Q: A tryptophan stands out on a helix near the start of the target chain. What protein is this, and what faces it?

A: The target is a HEPN AbiU2-like domain-containing protein from Alphaproteobacteria, possibly just one domain of it. The binder is a nanobody. Every structure and binding effect discussed here is predicted by computation, not measured in a laboratory.

Q: The target sequence is: MLSIKNKIWLLDEVVSTAFGSWHIYLAGHDKFSDWPEECRSQSAYRGYTTLRSLLCHSLMVACYALVDSSNKAYSLHHAVKDPDLIVTPMAVNKCENCLRLRSKIATYRNNVTAHVNNRRTQSEWAQFANIKNGEIDAFLLSARAVVEELGKVNLGTEFVPSSRMPFQRDFNEFCRVIIDNKS

The starting nanobody is: QVQLQESGGGLVQAGGSLRLSCTTSGLTFSNYLISWFRQAPGEEREFVGAIFTRGSGTDYADSVKGRFTISRDNAKNTFYLQMNSLKTEDTAVYYCAAISVLGVSLGGDYQYWGQGTQVTVSS

Backbone model:
């Protein structure tokens, strides 16, 4: 059975995965349109679209893990009802914000597993589940607030959240290093 | 398939040391929480400590803090439990277990378990 610390650690890592996927997706989206013409070959475009699809999938899998209400999961839903945890009204309220998106997140997962072969000219979550970027932003901020509140209240200074890493800056630096080494 | 195999158990005198290894295979790209548990005859399985496959930080049960250290070697896909200042109360079968950060959590339980390795601490 997972300890209190391990439960919060696991949730923090899931939130961190979601933020990283989302922020790298946003940074990469903006960067490809700004690439020099000689770097936008068909092969480069296919590589970029593959990366975007993997980031979309990683994002939505992580988001689903955070709101999964099944008896086989430990999500934000379970954490705010866990008798072993000290849970504040703020954590419950922020968790409810995440749960409002649960049906759309589940729809995305189900549609992706159905192997849709259409070309994707929009974000995959808009195409498969009618999820807007602003809804993803709101979801992630709420999920982080739940985990940070649970961490602060139950673990105090022992809890160090990982979801505030500068994912976009680190990805931009990675891209810069790759480009400089090719020139 | 995720597989975990413990090794390094044996007989040691009280005050001695042992290092257990948990060799892993089939871990996906995702992060996992790798944990050590132990079970003495007639007792429930007891948490010993945990580490992520990626990232930092460790967790230990109070009964082993300061005596046991968890580490990893990602190049060898191996996780270690260094046990120092062993006591007869540390006698148990030691298991490693894993749960994926992005995988299904089984009601707050670990998804994969090794077969265990016996540690016997004699007085």
């Amino acid at each position: 059975m997972l300890s209190i610390k391990n439960k919060i650690w696991l949730l923090d890592e899931v939130v961190s995965t979601a933020f990283g996927s989302w922020h790298i997706y946003l940074a990469g989206h903006d960067k490809f349109s700004d690439w020099p013409e000689e770097c936008r070959s068909q092969s480069a475009y296919r590589g970029y679209t593959t990366l975007r699809s993997l980031l979309c999938h990683s994002l939505m899998v992580a988001c689903y893990a955070l709101v999964d209400s099944s008896n086989k999961a430990y999500s934000l839903h379970h954490a705010v009802k866990d008798p072993d945890l000290i849970v504040t009204p703020m954590a419950v309220n922020k968790c409810e914000n995440c749960l409002r998106l649960r049906s759309k997140i589940a729809t995305y997962r189900n549609n992706v597993t159905a192997h849709v072969n259409n070309r994707r000219t929009q974000s995959e979550w808009a195409q498969f589940a009618n999820i807007k970027n602003g809804e993803i932003d709101a979801f992630l901020l709420s999920a982080r607030a739940v985990v940070e509140e649970l961490g602060k209240v139950n673990l105090g200074t022992e809890f160090v959240p990982s979801s505030r890493m500068p994912f976009q800056r680190d990805f931009n630096e990675f891209c810069r290093v790759i480009i400089d080494n090719k020139s | 398939q995720v597989q975990l195999q413990e090794s390094g158990g044996g007989l040691v005198q009280a005050g001695g040391s042992l290092r257990l290894s948990c060799t892993t295979s089939g871990l996906t790209f995702s992060n996992y929480l790798i944990s050590w548990f132990r079970q003495a005859p007639g007792e429930e399985r007891e948490f010993v400590g945990a580490i992520f496959t990626r990232g930092s930080g460790t967790d230990y049960a109070d009964s082993v803090k300061g005596r046991f250290t968890i580490s990893r070697d990602n190049a060898k896909n191996t996780f270690y439990l260094q046990m120092n200042s062993l006591k007869t109360e540390d006698t148990a079968v030691y298991y490693c277990a894993a749960i994926s950060v992005l995988g299904v959590s089984l009601g707050g339980d670990y998804q994969y378990w090794g077969q265990g390795t016996q540690v016997t601490v004699s007085s």

How do they meet, numbering each chain sequentially rather than by an antibody scheme?

A: That tryptophan is target Trp9, contacted by nanobody Leu33 in CDR1 and by Phe52 and Asp59 in CDR2. Asp59 also forms a salt bridge with target Lys5. CDR3 lies against target Leu10, Glu13, Val14, Thr17 and Ala62, and makes backbone hydrogen bonds with target Leu2 and Lys72. This design is the first reference, meaning the best so far, on which edits are made and judged.

Q: Could Ile99→Thr/Val104→Gly in CDR3 cost the nanobody some of its grip on the target?

A: Yes, the predicted grip loosens. In the reference, Ile99 grazes target Leu2 and Leu10, and Val104 grazes target Lys72. The edited design cannot be placed reliably. Both edits remove hydrophobic bulk and glycine adds flexibility, but their effects cannot be separated.

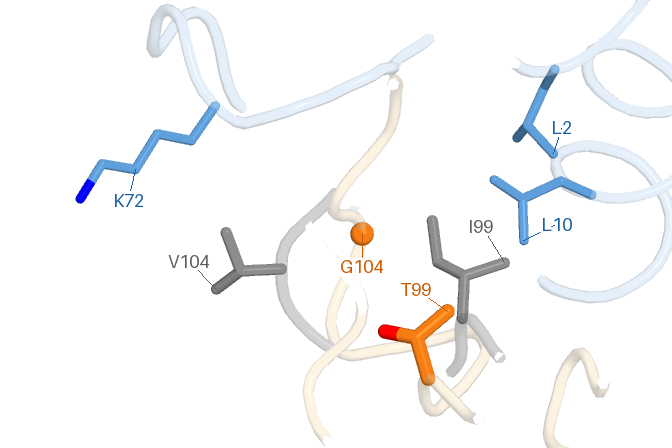
Ile99→Thr/Val104→Gly near target Leu2, Leu10 and Lys72, with old side chains gray, new ones orange and target residues blue. Only one of the repeated predictions is pictured each time, with dashes for its possible hydrogen bonds; the description keeps to bonds found in a majority of the models.

Q: Can Ser100→Gly/Tyr110→Gly, also in CDR3, be regarded as beneficial for engagement of the target?

A: No, it is predicted to be detrimental. Ser100 has no steady target contact, while Tyr110 rests against target Leu2. No dependable pose emerges afterwards. Losing the ring, loosening the loop, or both could be responsible.

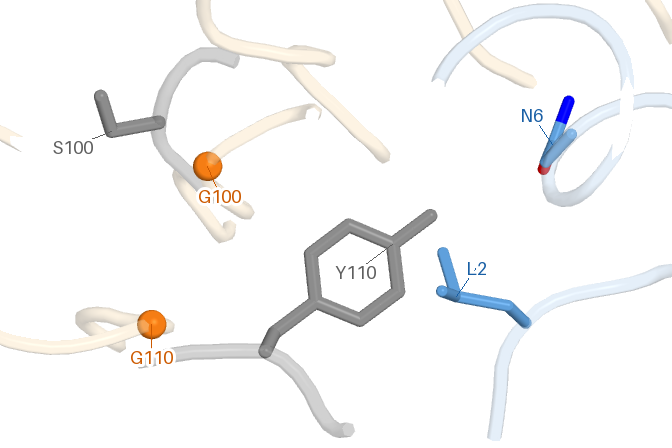
Ser100→Gly/Tyr110→Gly laid onto the reference pose, with target Leu2 and Asn6.

Q: Briefly: Val101→Met in CDR3 and binding?

A: Impairs it, by prediction. Val101 sits against Leu10, Glu13 and Val14 on the target helix, whereas the methionine design has no trustworthy placement. A long, flexible chain may suit this spot less well than a compact, branched one.

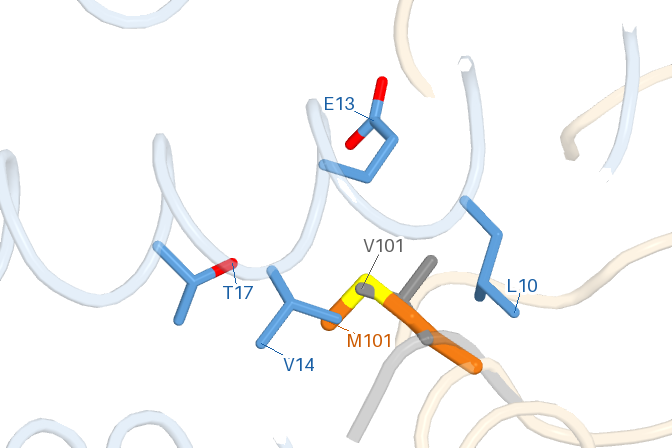
Val101→Met beside target Leu10, Glu13, Val14 and Thr17.

Q: Could Phe52→Tyr in CDR2 weaken the nanobody's hold?

A: Yes, the modelled hold weakens. Phe52 covers target Trp9, Leu10 and Glu13, and with tyrosine the pose becomes uncertain. The only addition is a hydroxyl, which may lack room or a hydrogen-bonding partner.

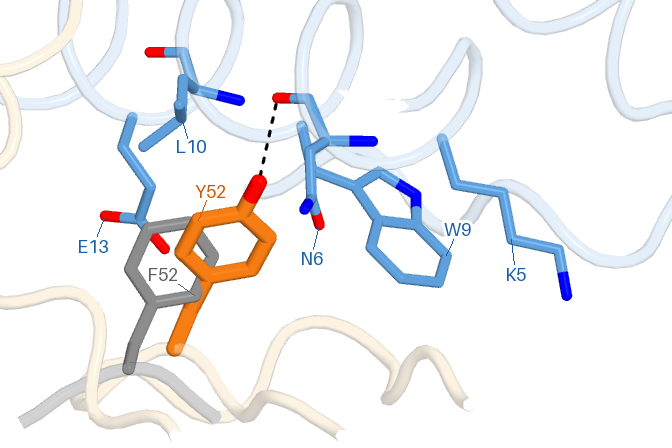
Phe52→Tyr with target Lys5, Asn6, Trp9, Leu10 and Glu13.

Q: Can Gly107→Arg in CDR3 be counted as helpful?

A: No, it is expected to be harmful. Gly107 makes a backbone hydrogen bond with target Lys72, and the arginine design finds no convincing pose. Arginine could restrict the loop's shape or bring positive charge too near that lysine.

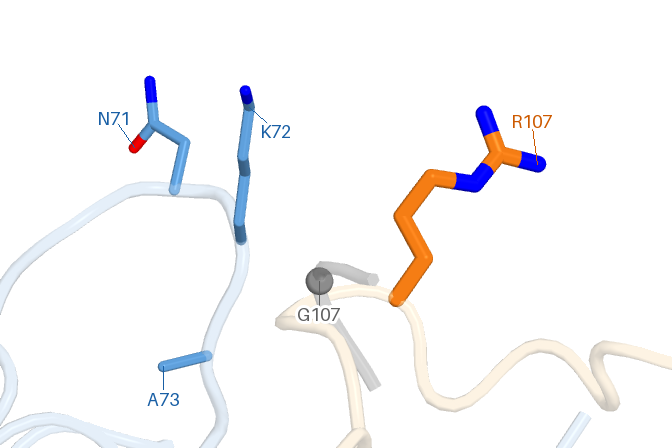
Gly107→Arg near target Asn71, Lys72 and Ala73.

Q: Briefly: Leu102→Tyr/Val104→Leu in CDR3 and binding?

A: Greatly improves it, in the predictions, and this design becomes the reference. Leu102 touched target Thr17 and Ala62; Tyr102 instead spreads across target Val14, Val61, Ala62 and Ala65. Val104 only grazed target Lys72, but Leu104 nestles against target Lys7, Leu10 and Tyr74 and makes a backbone hydrogen bond with Tyr74.

Nanobody Leu106 gives up its backbone bond to target Lys72 and gains contact with target His78, while nanobody Asp109 reaches target Met1. The larger side chains probably fill hydrophobic surface more fully, though neither edit can take the credit alone.

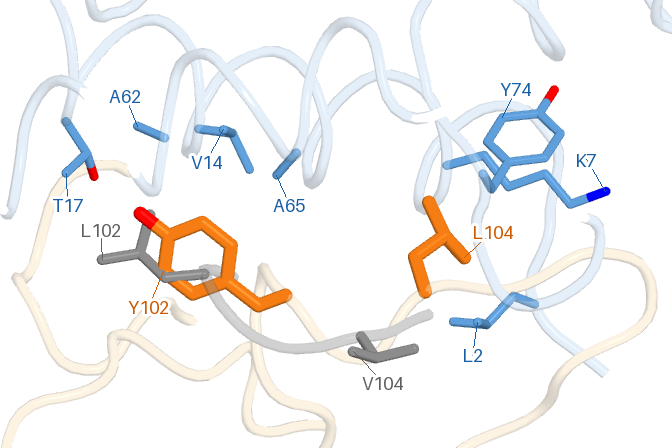
Leu102→Tyr/Val104→Leu among target Leu2, Lys7, Val14, Thr17, Ala62, Ala65 and Tyr74.

Q: Could Gly108→Met in CDR3 cost the nanobody some grip?

A: Yes, the predicted grip loosens sharply. Gly108 only brushes target Leu2 in this reference, yet with methionine no reliable pose remains. The loop may need glycine's small size or backbone freedom here.

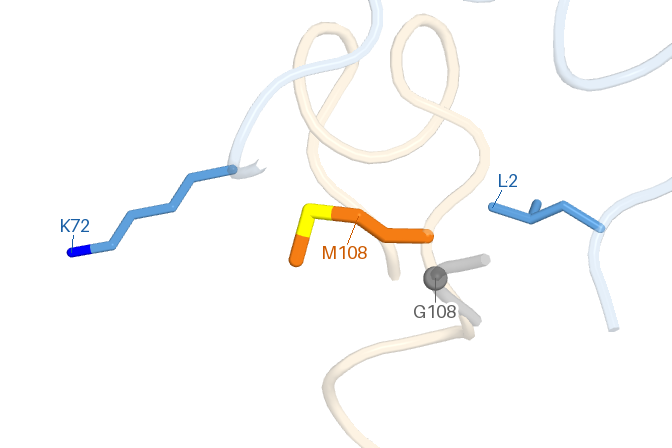
Gly108→Met laid onto the reference pose, with target Leu2 and Lys72.

Q: Can Phe52→Ile in CDR2 be regarded as beneficial?

A: No, it is predicted to be about neutral, so Phe52 stays. Isoleucine keeps the contacts with target Trp9 and Glu13 but loses the one with target Leu10. Taken with the tyrosine result, this suggests that nonpolar character matters more here than an aromatic ring.

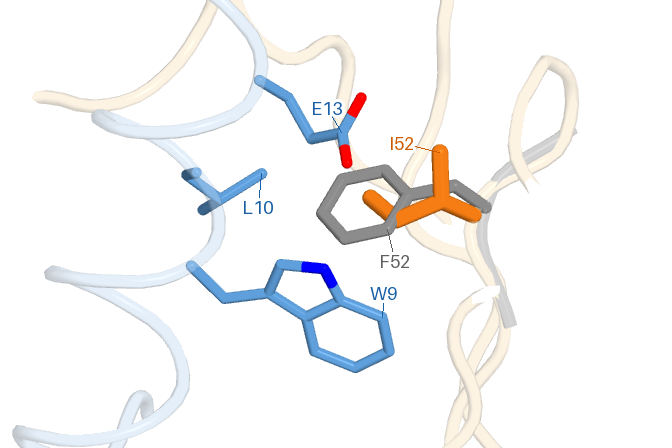
Phe52→Ile against target Trp9, Leu10 and Glu13.

Q: Briefly: Leu33→Thr in CDR1 and binding?

A: Severely impairs it, as modelled. Leu33 lies against target Asn6, Trp9 and Leu10, and the threonine design cannot be positioned with confidence. A shorter, more polar side chain probably leaves this largely hydrophobic patch poorly covered.

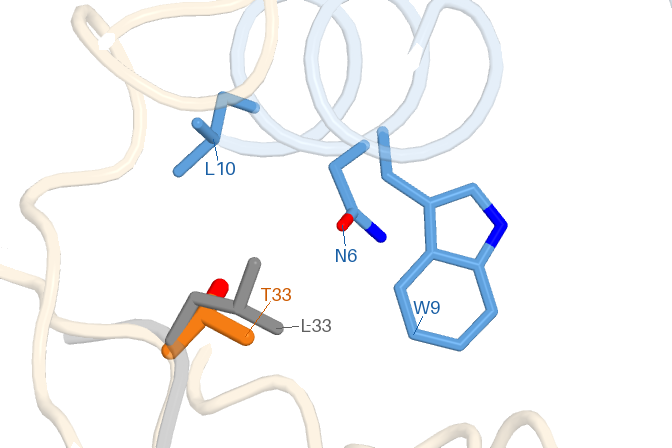
Leu33→Thr laid onto the reference pose, with target Asn6, Trp9 and Leu10.

Q: Could Gly57→Ser/Tyr102→Leu, in CDR2 and CDR3, loosen the grip?

A: Yes, the computed grip is far looser. Gly57 skims target Trp9, and Tyr102 covers target Val14, Val61, Ala62 and Ala65. The edited design has no dependable pose. Removing the ring is a plausible cause, but serine may also disturb CDR2.

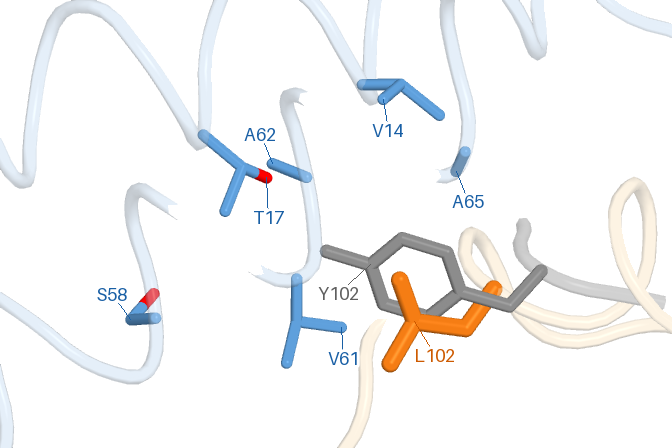
Tyr102→Leu with target Val14, Thr17, Ser58, Val61, Ala62 and Ala65.

Q: Can Asp109→Glu in CDR3 be considered good for engagement?

A: Yes, it is predicted to be beneficial, and it enters the reference. Asp109 contacted target Met1 and hydrogen-bonded to its backbone, whereas Glu109 only brushes it, so the local contacts do not explain the gain. Elsewhere, nanobody Leu104 gains target Leu11, nanobody Gly108 regains its backbone bond with target Leu2, and nanobody Leu106 loses contact with target Tyr74. The longer side chain may let the loop settle differently.

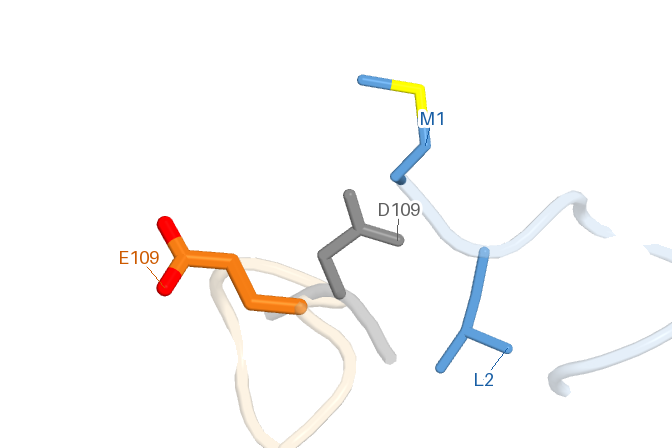
Asp109→Glu beside target Met1 and Leu2.

Q: Briefly: Tyr102→Leu/Leu104→Phe in CDR3 and binding?

A: Impairs it heavily, by prediction. Leu102 keeps target Val14 and Ala62 but lets go of Val61 and Ala65. Phe104 keeps target Leu10, Leu11 and Tyr74 and adds Leu2, but loses Lys7 and the backbone bond with Tyr74.

Nanobody Asn31, Asp59 and Leu106 also lose interactions, with target Glu13, Asn6 and Asn71 respectively. One position may be underfilled and the other crowded, although neither edit is isolated.

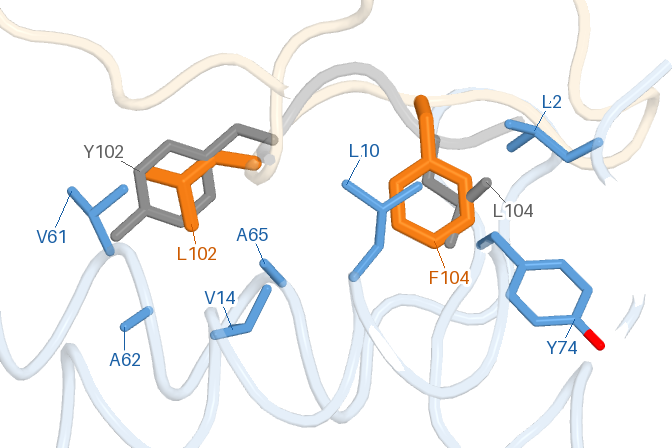
Tyr102→Leu/Leu104→Phe among target Leu2, Leu10, Val14, Val61, Ala62, Ala65 and Tyr74.

Q: Could Ser105→Gly in CDR3 cost the nanobody some of its hold?

A: Yes, the expected hold is much weaker. Ser105 makes only glancing contact with target Lys72, Ala73 and Tyr74, yet the glycine design has no credible placement. Such light contacts hardly explain this; added flexibility between nanobody Leu104 and Leu106 might.

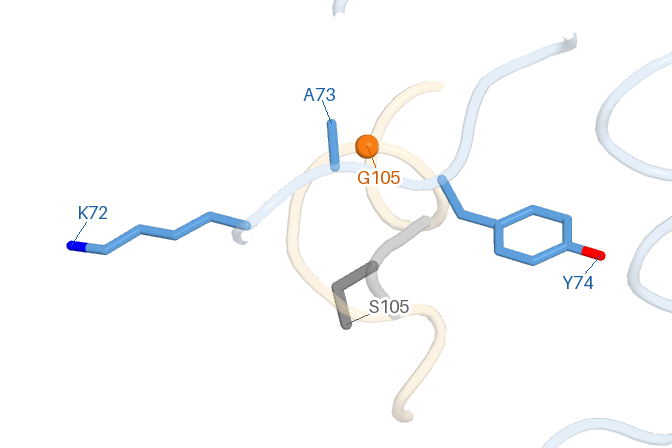
Ser105→Gly laid onto the reference pose, with target Lys72, Ala73 and Tyr74.

Q: Can Leu104→Ile/Leu106→Asn in CDR3 be regarded as an advantage?

A: No, it is predicted to be strongly detrimental. Ile104 retains target Leu10, Tyr74 and the backbone bond, but trades target Lys7 and Leu11 for Leu2. Leu106 rested against target Asn71 and His78, while Asn106 merely skims them and their neighbors.

Nanobody Asp59 also loses its hydrogen bond to target Asn6, and nanobody Ile99 its contact with target Leu2. Altered branching at 104, polarity at 106, or both may spoil the fit.

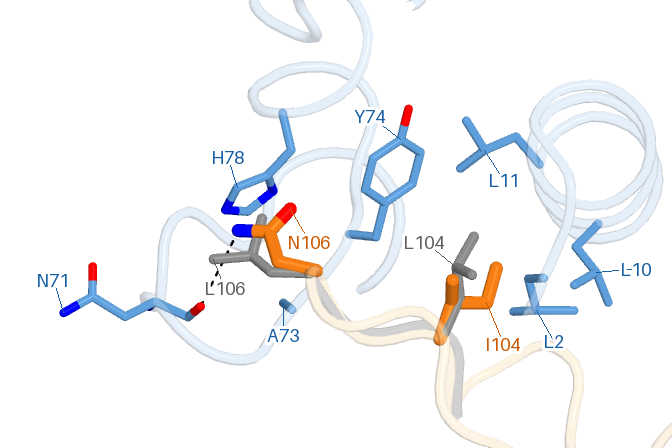
Leu104→Ile/Leu106→Asn with target Leu2, Leu10, Leu11, Asn71, Ala73, Tyr74 and His78.

Q: Briefly: Val101→Ile in CDR3 and binding?

A: Improves it, as modelled, and the reference takes on this edit. Ile101 meets the same target residues as valine, Leu10, Glu13 and Val14, while nanobody Asn31 loses some contact with Glu13. No new partner explains the gain. Isoleucine may fill the space better while keeping the branching near the backbone that methionine lacks.

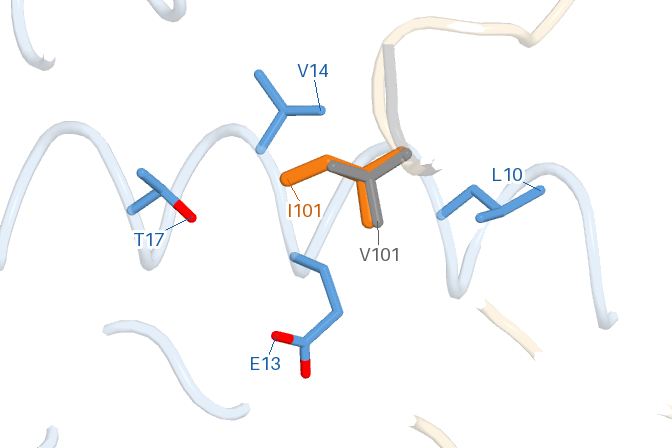
Val101→Ile beside target Leu10, Glu13, Val14 and Thr17.

Q: Could Gly57→Leu in CDR2 weaken the grip?

A: Yes, the predicted grip weakens greatly. Leu57 presses against target Trp9, which glycine only skimmed, but nanobody Leu33 loses Trp9 and nanobody Ile99 loses target Leu10. The new contact seems to come at the expense of existing ones, perhaps by shifting the nanobody or straining CDR2.

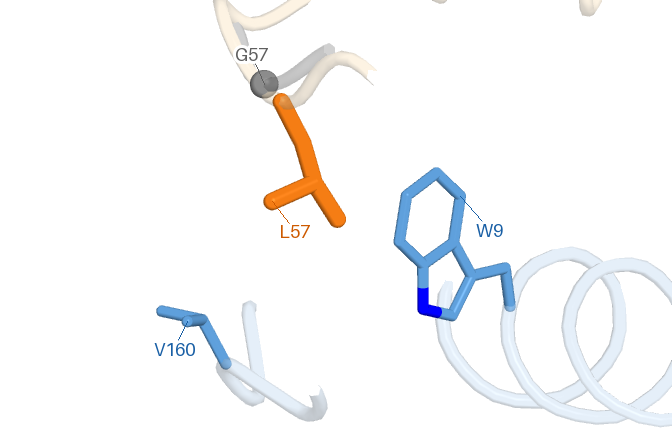
Gly57→Leu with target Trp9 and Val160.

Q: Can Glu109→Phe/Tyr110→Met in CDR3 be regarded as beneficial?

A: No, it is computed to be highly detrimental. Glu109 lightly touches target Leu2 and Tyr110 rests against it; after the edits, the pose is unresolved. Replacing the acid with a bulky ring, or losing the tyrosine, could each upset this end of the loop.

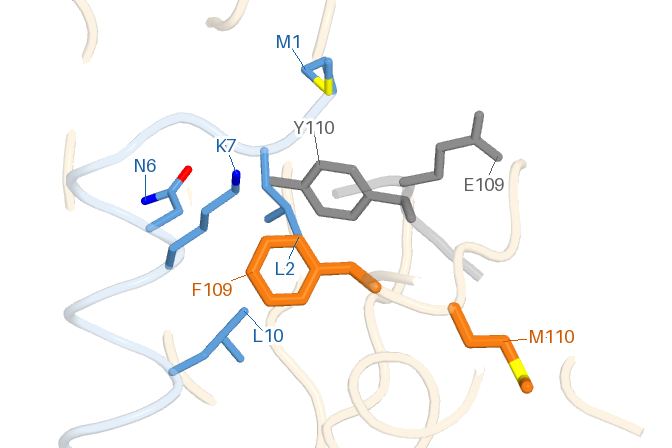
Glu109→Phe/Tyr110→Met laid onto the reference pose, with target Met1, Leu2, Asn6, Lys7 and Leu10.

Q: Which design is best overall?

A: The one carrying Val101→Ile/Leu102→Tyr/Val104→Leu/Asp109→Glu, all in CDR3. It is predicted to bind far better than the start, with a confidently modelled interface. Its sequence is: QVQLQESGGGLVQAGGSLRLSCTTSGLTFSNYLISWFRQAPGEEREFVGAIFTRGSGTDYADSVKGRFTISRDNAKNTFYLQMNSLKTEDTAVYYCAAISIYGLSLGGEYQYWGQGTQVTVSS

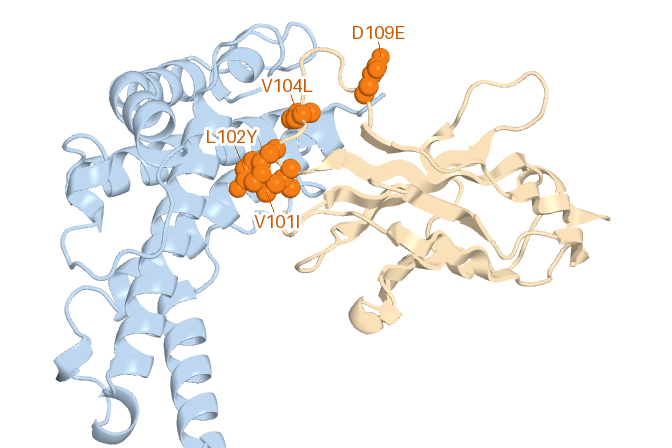
The final complex, with the target pale blue, the nanobody pale orange and side chains that differ from the start as orange spheres.

Q: What does this target want from a binder?

A: The predictions favor closely fitted hydrophobic cover of the target helix bearing Trp9, Leu10 and Val14. On the nanobody, that means leucine at 33, phenylalanine or isoleucine at 52, and isoleucine at 101. Tyr102 and Leu104, favored as a pair, extend the cover to target Val61, Ala62, Ala65 and Tyr74. Nanobody Leu106 meets target Asn71 and His78, and Ile99 and Tyr110 meet target Leu2.

The favored design also keeps polar links from nanobody Asp59 to target Lys5 and Asn6, from Asn31 to target Glu13, and from the backbones of Leu104 and Gly108 to target Tyr74 and Leu2. Glutamate is preferred to aspartate at nanobody position 109.

In the nanobody, the predictions disfavor bulky replacements for Gly57, Gly107 and Gly108, glycine at 105, threonine at 33, tyrosine at 52 and methionine at 101. They favor added bulk only where it extends the fit without displacing the contacts already there.